The starting design was an antibody Fv that sat across the strands and neighbouring loops of a putative snRNP Sm-like protein from Archaea. All three heavy CDRs touched the target, with light CDR-L3 at one edge. Every structure and binding outcome here was computed, and nothing was measured.

Target: MPPRPLDVLNRSLKSPVIVRLKGGREFRGTLDGYDIHMNLVLLDAEEIQNGEVVRKVGSVVIRGDTVVFVSPAPGGE

Starting design: VH: EVQLQQSGPELVKPGASVKISCKASGYTSRYIIINWVKQSPEKSLEWIGEMLLNFEFPTYNQNFKAKATLTVDQSSSTAYMQLKSLTSEDSAVYYCARNQAKEGLLGLPGMDVWGTGTTVTVSS VL: DIQMTQSPASLSASVGATVTITCRTSENVDDGLAWYQQRQGKSPQLLVYAADNLHDGVPSRFSGSGSGTQYSLKINSLQSEDVARYYCQHSEDYPYTFGGGTQLEIK

In silico complex, binder last:
């Protein structure tokens, strides 16, 4: 049985994640908070293109309706 | 203890604007979501929108998007709601209320702390 | 928008009675339902969240139940201080909506 989406987010708290947005943009950052609408707060966030950091964003809130997926990122734990 | 202190009552003329404040204090959570709720004299409660104070991150009920503007002063932990182009239909009590707090969440469903309300009266 | 239908709109009952207020939703709200009490001249107060979780400090004579599109608030051993208007509210999706309220009186 696959875990529920919010369970995956809860287990990723304080850990690096990769967030894919509608339109193809990706961000890597530390997941610091979320809600039931999948609004997300990332700390030390960076935009990623083709596997490379293209800009540093810092602290950002991402509106849940723009999120395609959230996955754990290497270097967590 | 968490408290939401709202600004006092407003008596205004049609067509004017008002700005209602809601100062949050006494909370220890990293994040706080403030909701705005309208209560008219004979009607049920209506949700206007919410604000994540930490990022000035509002979400609106579409029915109120042309009427209300939500802002925040993060340094004073104060949320604001401006109502514009007031008519008699805007006469109501307006509440701010926070979502329940839980570590790791921006907020849980359920508004557990409410302000005392701000009465807005629109006269001719 | 999810429509919320509360019933009854008003009710009277004696001290010590058991009363039930119902809330029907136009769509499944997946237990994302809260109940509020508003006494005359006061701000609303949270009673129940997530359908059946009693908020801290609320007397145990209050309880919530239901699932899907049908939810209830039950008050056992009705007290005179329970005179108030009661509202349900869903938080399943934006926008949040409230029921029309139920006025409870003591006979």
């Amino acid at each position: 049985m696959p875990p529920r989406p919010l369970d995956v987010l809860n287990r990723s708290l304080k850990s690096p994640v990769i967030v894919r947005l509608k339109g193809g943009r990706e961000f890597r950052g530390t997941l610091d908070g979320y809600d039931i609408h999948m609004n997300l707060v990332l700390l030390d966030a960076e935009e990623i293109q083709n596997g490379e950091v293209v800009r540093k964003v810092g602290s950002v809130v991402i509106r849940g309706d723009t999120v395609v997926f959230v996955s754990p990122a290497p270097g967590g734990e | 203890e968490v408290q939401l202190q709202q600004s006092g009552p407003e008596l205004v003329k049609p067509g004017a604007s008002v700005k209602i404040s809601c100062k949050a204090s006494g909370y220890t959570s990293r994040y706080i979501i403030i909701n705005w709720v309208k209560q008219s004299p004979e009607k049920s409660l209506e949700w206007i929108g919410e604000m994540l104070l930490n990022f000035e991150f509002p979400t609106y009920n579409q029915n109120f998007k042309a009427k209300a503007t939500l802002t925040v002063d993060q340094s004073s932990s104060t949320a604001y709601m401006q109502l514009k182009s007031l008519t008699s239909e805007d006469s109501a009590v307006y509440y701010c209320a926070r979502n329940q707090a839980k570590e790791g969440l921006l907020g849980l469903p359920g508004m557990d702390v409410w302000g005392t309300g701000t009465t807005v009266t629109v006269s001719s | 928008d999810i429509q919320m239908t509360q019933s009854p709109a008003s009710l009277s009952a004696s001290v010590g009675a058991t009363v039930t207020i119902t809330c029907r939703t136009s769509e499944n709200v997946d237990d994302g339902l809260a109940w509020y009490q508003q006494r005359q001249g006061k701000s609303p107060q949270l009673l129940v969240y997530a359908a059946d979780n009693l908020h801290d400090g609320v007397p145990s004579r209050f309880s919530g139940s239901g699932s899907g599109t049908q939810y209830s608030l039950k008050i056992n051993s009705l007290q005179s201080e329970d005179v108030a208007r009661y509202y349900c509210q869903h938080s399943e999706d934006y926008p949040y909506t409230f029921g029309g309220g139920t006025q409870l009186e003591i006979k």

Numbering runs sequentially along each chain. Heavy L106 lay against target G33, Y34, D35, N39 and V41, while heavy F55 and F57 covered the patch around target V61. Heavy R30 and Y31 held target D32, and light Y94 and Y96 met target H37.

Round 1 tried heavy L105H + light D93E. The leucine had rested on target Y34, and the aspartate had only grazed target H37. Computed binding went up, and both mutations were kept. The new side chains had the same partners, but heavy G104 gained a backbone hydrogen bond with target Y34. A better-seated loop may explain the gain, though neither mutation can be credited alone.

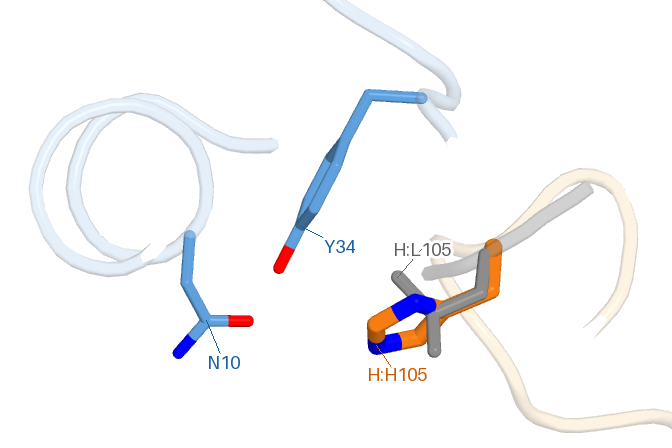
Heavy L105H near target N10 and Y34, with the old side chain gray, the new one orange and target residues blue. The close-ups each come from a single predicted structure, whose polar contacts are dashed; some don't hold up in repeat predictions, and the text doesn't count them.

Round 2 paired heavy I33V + P58T. The isoleucine had brushed target D35, and the proline's backbone had hydrogen-bonded to target R63. Predicted affinity hardly moved, so neither was kept. Valine made no steady contact, and heavy F55 lost target V60. Threonine preserved the backbone bond, which needs no particular side chain.

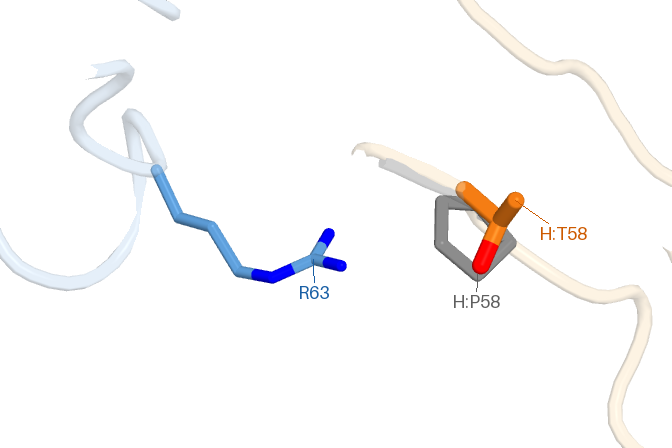
Heavy P58T beside target R63.

Round 3 combined heavy Y31F + heavy G104D + light E93Y. The tyrosine had hydrogen-bonded to target D32 and touched target V41, the glycine had bonded to target Y34's backbone, and the glutamate had skimmed target H37. Computed binding went down sharply. Phenylalanine kept the packing without the hydrogen bond, and light Y93 stayed peripheral. Aspartate reached target L13 and formed a salt bridge with target K14, but lost the backbone bond. The two lost bonds probably outweighed the new contacts.

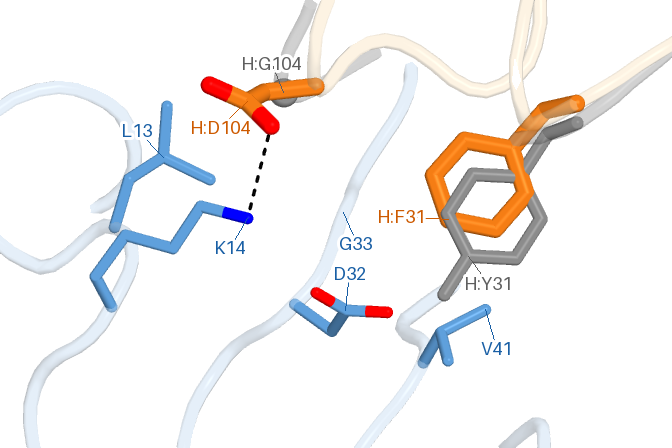
Heavy G104D + Y31F with target L13, K14, D32, G33 and V41.

In round 4, heavy T59R + P109Y replaced a threonine hydrogen-bonded to target R63 and a proline lying against target I36. The pair was computed to be strongly unfavorable. No reliable pose emerged, so any explanation is a guess: arginine may have repelled target R63, or tyrosine may have disturbed a loop shaped by proline.

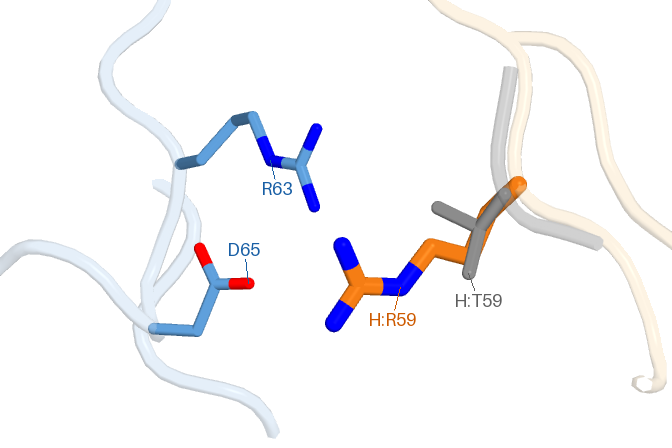
Heavy T59R with target R63 and D65.

Round 5 brought heavy R30K + heavy P58T + light G32I. The arginine had formed a salt bridge with target D32 while sitting near the positive target K14. The proline had its backbone bond to target R63, and the glycine had no steady contact. Predicted affinity increased, and all three were carried forward. Lysine kept the salt bridge without the close like charge, threonine kept the backbone bond, and isoleucine reached target I36, although light Y96 lost its packing against target H37. Less repulsion and added hydrophobic contact are both plausible contributors.

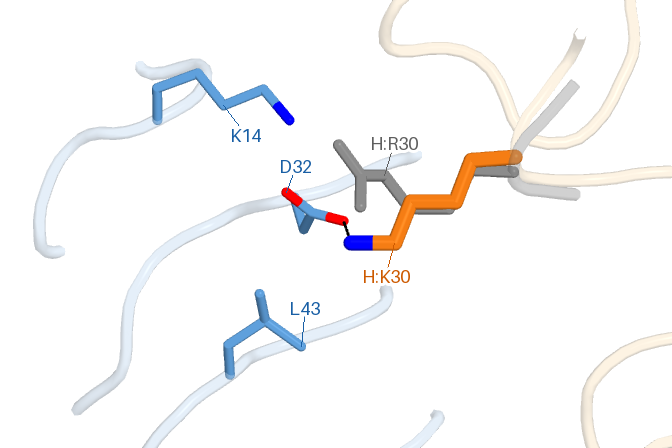
Heavy R30K among target K14, D32 and L43.

Round 6 tested heavy L52T + L106I. The first leucine had only grazed target V61, whereas the second had broad packing and a backbone hydrogen bond with target Y34. Computed binding fell far below that of the best design so far. The complex could not be placed with confidence, leaving no contacts to show which mutation was responsible.

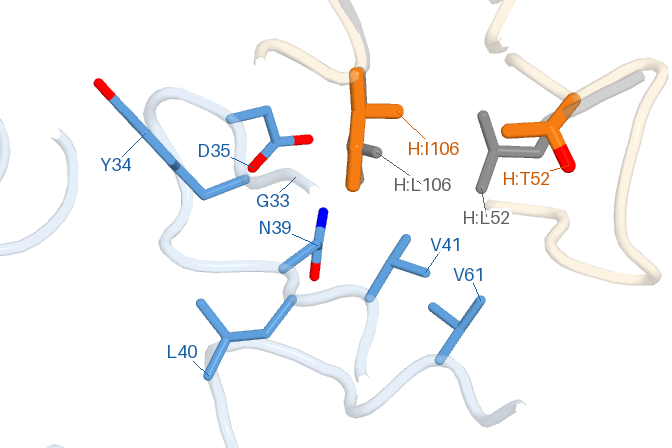
Heavy L106I + L52T with target residues including Y34, N39, V41 and V61.

Round 7 was heavy K30R + I33H, changing the lysine paired with target D32 and the isoleucine at the fringe of target D35. Predicted affinity decreased. Arginine retained the salt bridge but again approached target K14, while histidine made only slight contact. This fits the idea of charge repulsion, although the histidine may have cost something too.

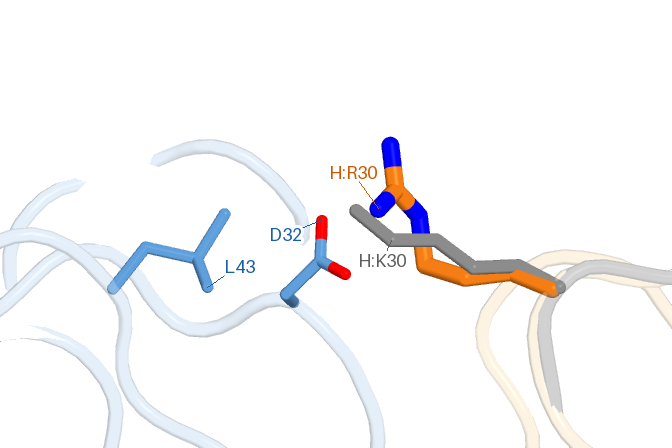
Heavy K30R near target D32 and L43.

Round 8 used heavy L106I + light Y96K. The leucine had covered the patch around target Y34, and the tyrosine had hydrogen-bonded to target H37. The combination was computed to be unfavorable. Isoleucine kept the backbone bond and traded target D35 for target L40, while lysine found no steady partner. Either the branched side chain's altered fit or the lost bond could be responsible.

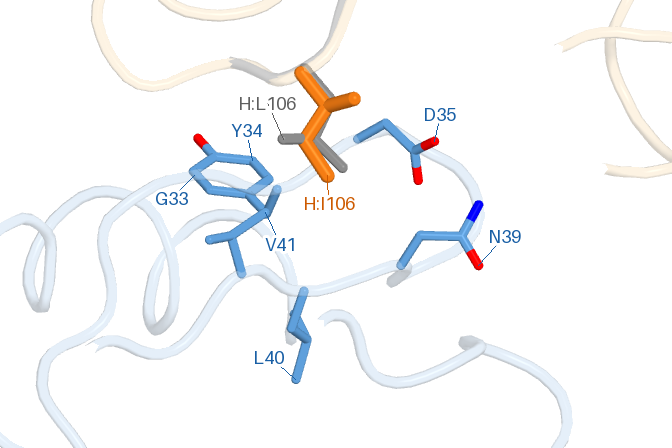
Heavy L106I against target G33, Y34, D35, N39, L40 and V41.

Round 9 made heavy Y31F + light Y94L. The heavy tyrosine had bonded to target D32, and the light one had leaned on target H37 and bonded to target N39. Computed binding went down steeply. Phenylalanine still packed but lacked the bonding hydroxyl, and leucine lost steady contact altogether. A few contacts appeared elsewhere, apparently too little to replace what the tyrosines had supplied.

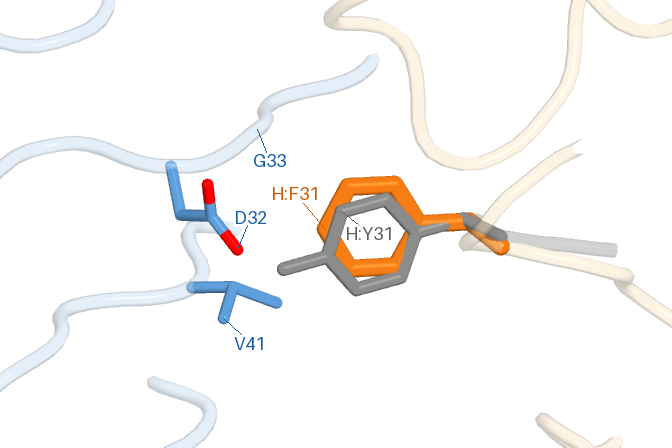
Heavy Y31F with target D32, G33 and V41.

For round 10, the mutations were heavy S29G + light I32V. The serine had no steady partner, and the isoleucine had touched target I36. Predicted affinity stayed about level, and the round 5 design remained in place. Glycine made no contact either, and valine still reached target I36, suggesting that a smaller aliphatic group was enough.

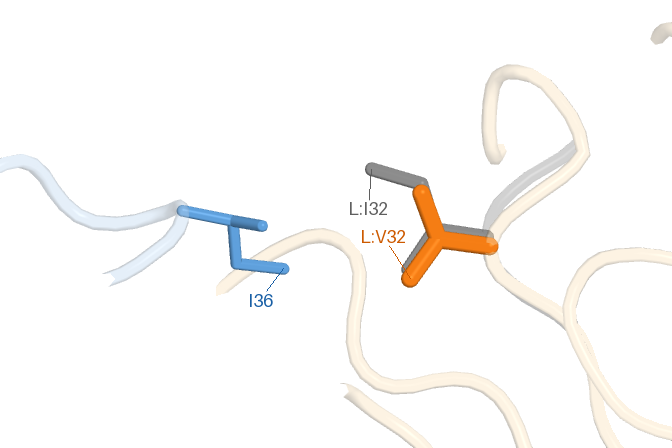
Light I32V next to target I36.

Round 11 introduced heavy Y31W + F57L. The tyrosine had contacted target D32 and V41, and the phenylalanine had spanned target N39, V61 and R63. There was a large decrease in predicted affinity. Tryptophan kept only target V41, leucine no longer reached target V61, and heavy F55 lost target S59. The original rings seemed better matched to these surfaces, though the two effects were not separated.

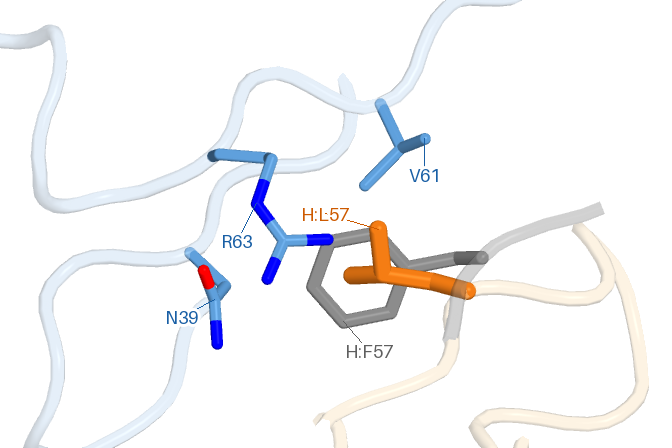
Heavy F57L with target N39, V61 and R63.

Round 12 joined heavy T59G + light S91N + light Y96N. The threonine had bonded to target R63 and the tyrosine to target H37, while the serine had skimmed target I36 and H37. This set was computed to be highly unfavorable. Both hydrogen bonds vanished, and light N91 remained marginal. Glycine has no hydroxyl to offer, and light N96 was probably too short to reach.

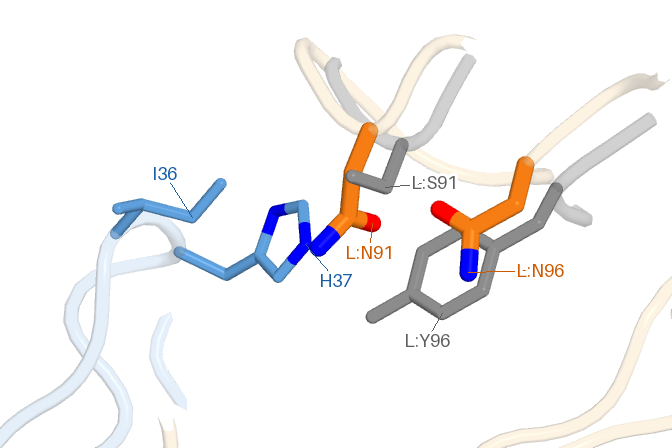
Light S91N + Y96N by target I36 and H37.

Round 13 tried heavy I32V + H105F. The isoleucine had no steady contact, and the histidine had lain against target Y34. Computed binding was essentially unchanged, and the pair was not kept. Valine stayed off the target and phenylalanine took over the packing, so either ring appeared acceptable there.

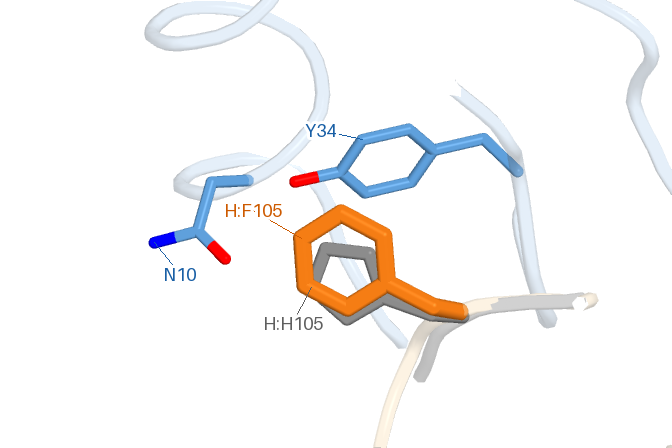
Heavy H105F near target N10 and Y34.

In round 14, heavy F55V + H105Y changed the phenylalanine covering target V41, S59 and V61, along with the histidine on target Y34. Predicted affinity decreased. Valine held only target V61. Tyrosine kept the packing and hydrogen-bonded to target Y34, but the backbone bond from heavy G104 disappeared. That loss and the reduced hydrophobic coverage are the likeliest causes.

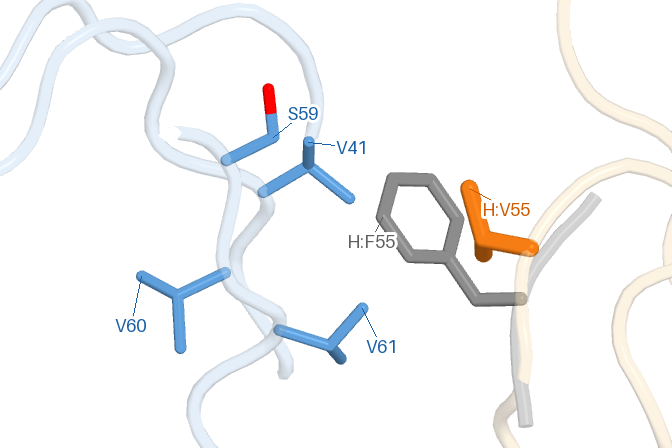
Heavy F55V with target V41, S59, V60 and V61.

Round 15 tested heavy N54Q + light E93R. The asparagine had no steady partner, and the glutamate had only brushed target H37. Computed binding went up, and both mutations were kept. The new residues were just as peripheral, although light Y96 regained its packing against target H37. The effect may have been indirect, since their own contacts do not explain it.

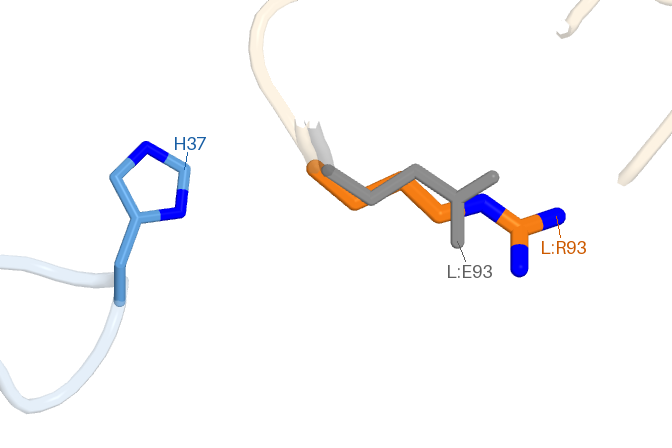
Light E93R beside target H37.

The best design overall came from round 15 and carried heavy R30K + N54Q + P58T + L105H with light G32I + D93R. Its predicted affinity was far above that of the start, and its interface was modelled with confidence.

Final design: VH: EVQLQQSGPELVKPGASVKISCKASGYTSKYIIINWVKQSPEKSLEWIGEMLLQFEFTTYNQNFKAKATLTVDQSSSTAYMQLKSLTSEDSAVYYCARNQAKEGHLGLPGMDVWGTGTTVTVSS VL: DIQMTQSPASLSASVGATVTITCRTSENVDDILAWYQQRQGKSPQLLVYAADNLHDGVPSRFSGSGSGTQYSLKINSLQSEDVARYYCQHSERYPYTFGGGTQLEIK

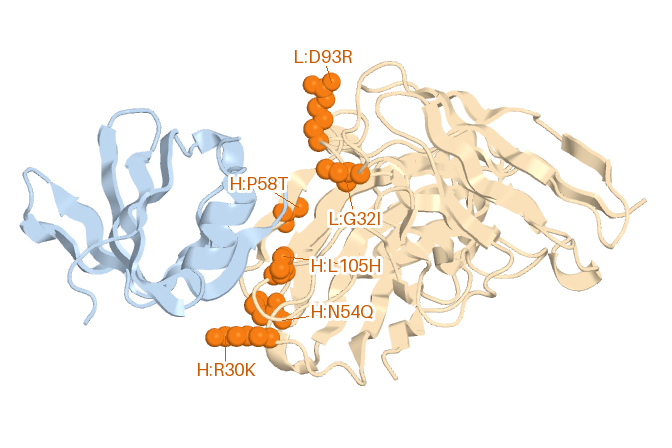
The final complex, with the target pale blue, the binder pale orange and side chains that differ from the start as orange spheres.

For this target, the predictions favored a hydrophobic centre: leucine at heavy 106 and phenylalanines at heavy 55 and 57, covering target N39, V41 and V61. Target Y34 was best served by backbone hydrogen bonds from heavy G104 and L106, plus a ring such as histidine or phenylalanine at heavy 105. Target I36 suited heavy P109 and an isoleucine or valine at light 32.

Around that centre, they favored specific polar partners: heavy K30 and Y31 for target D32, heavy T59 for target R63, and light Y94 and Y96 for the region around target H37. Because mutations came in groups, the warnings are inferences. The predictions argued against stripping hydroxyls from those tyrosines, shrinking the central aromatics, swapping heavy L106 for isoleucine, disturbing the backbone bonds to target Y34, and placing arginine beside target K14 or R63.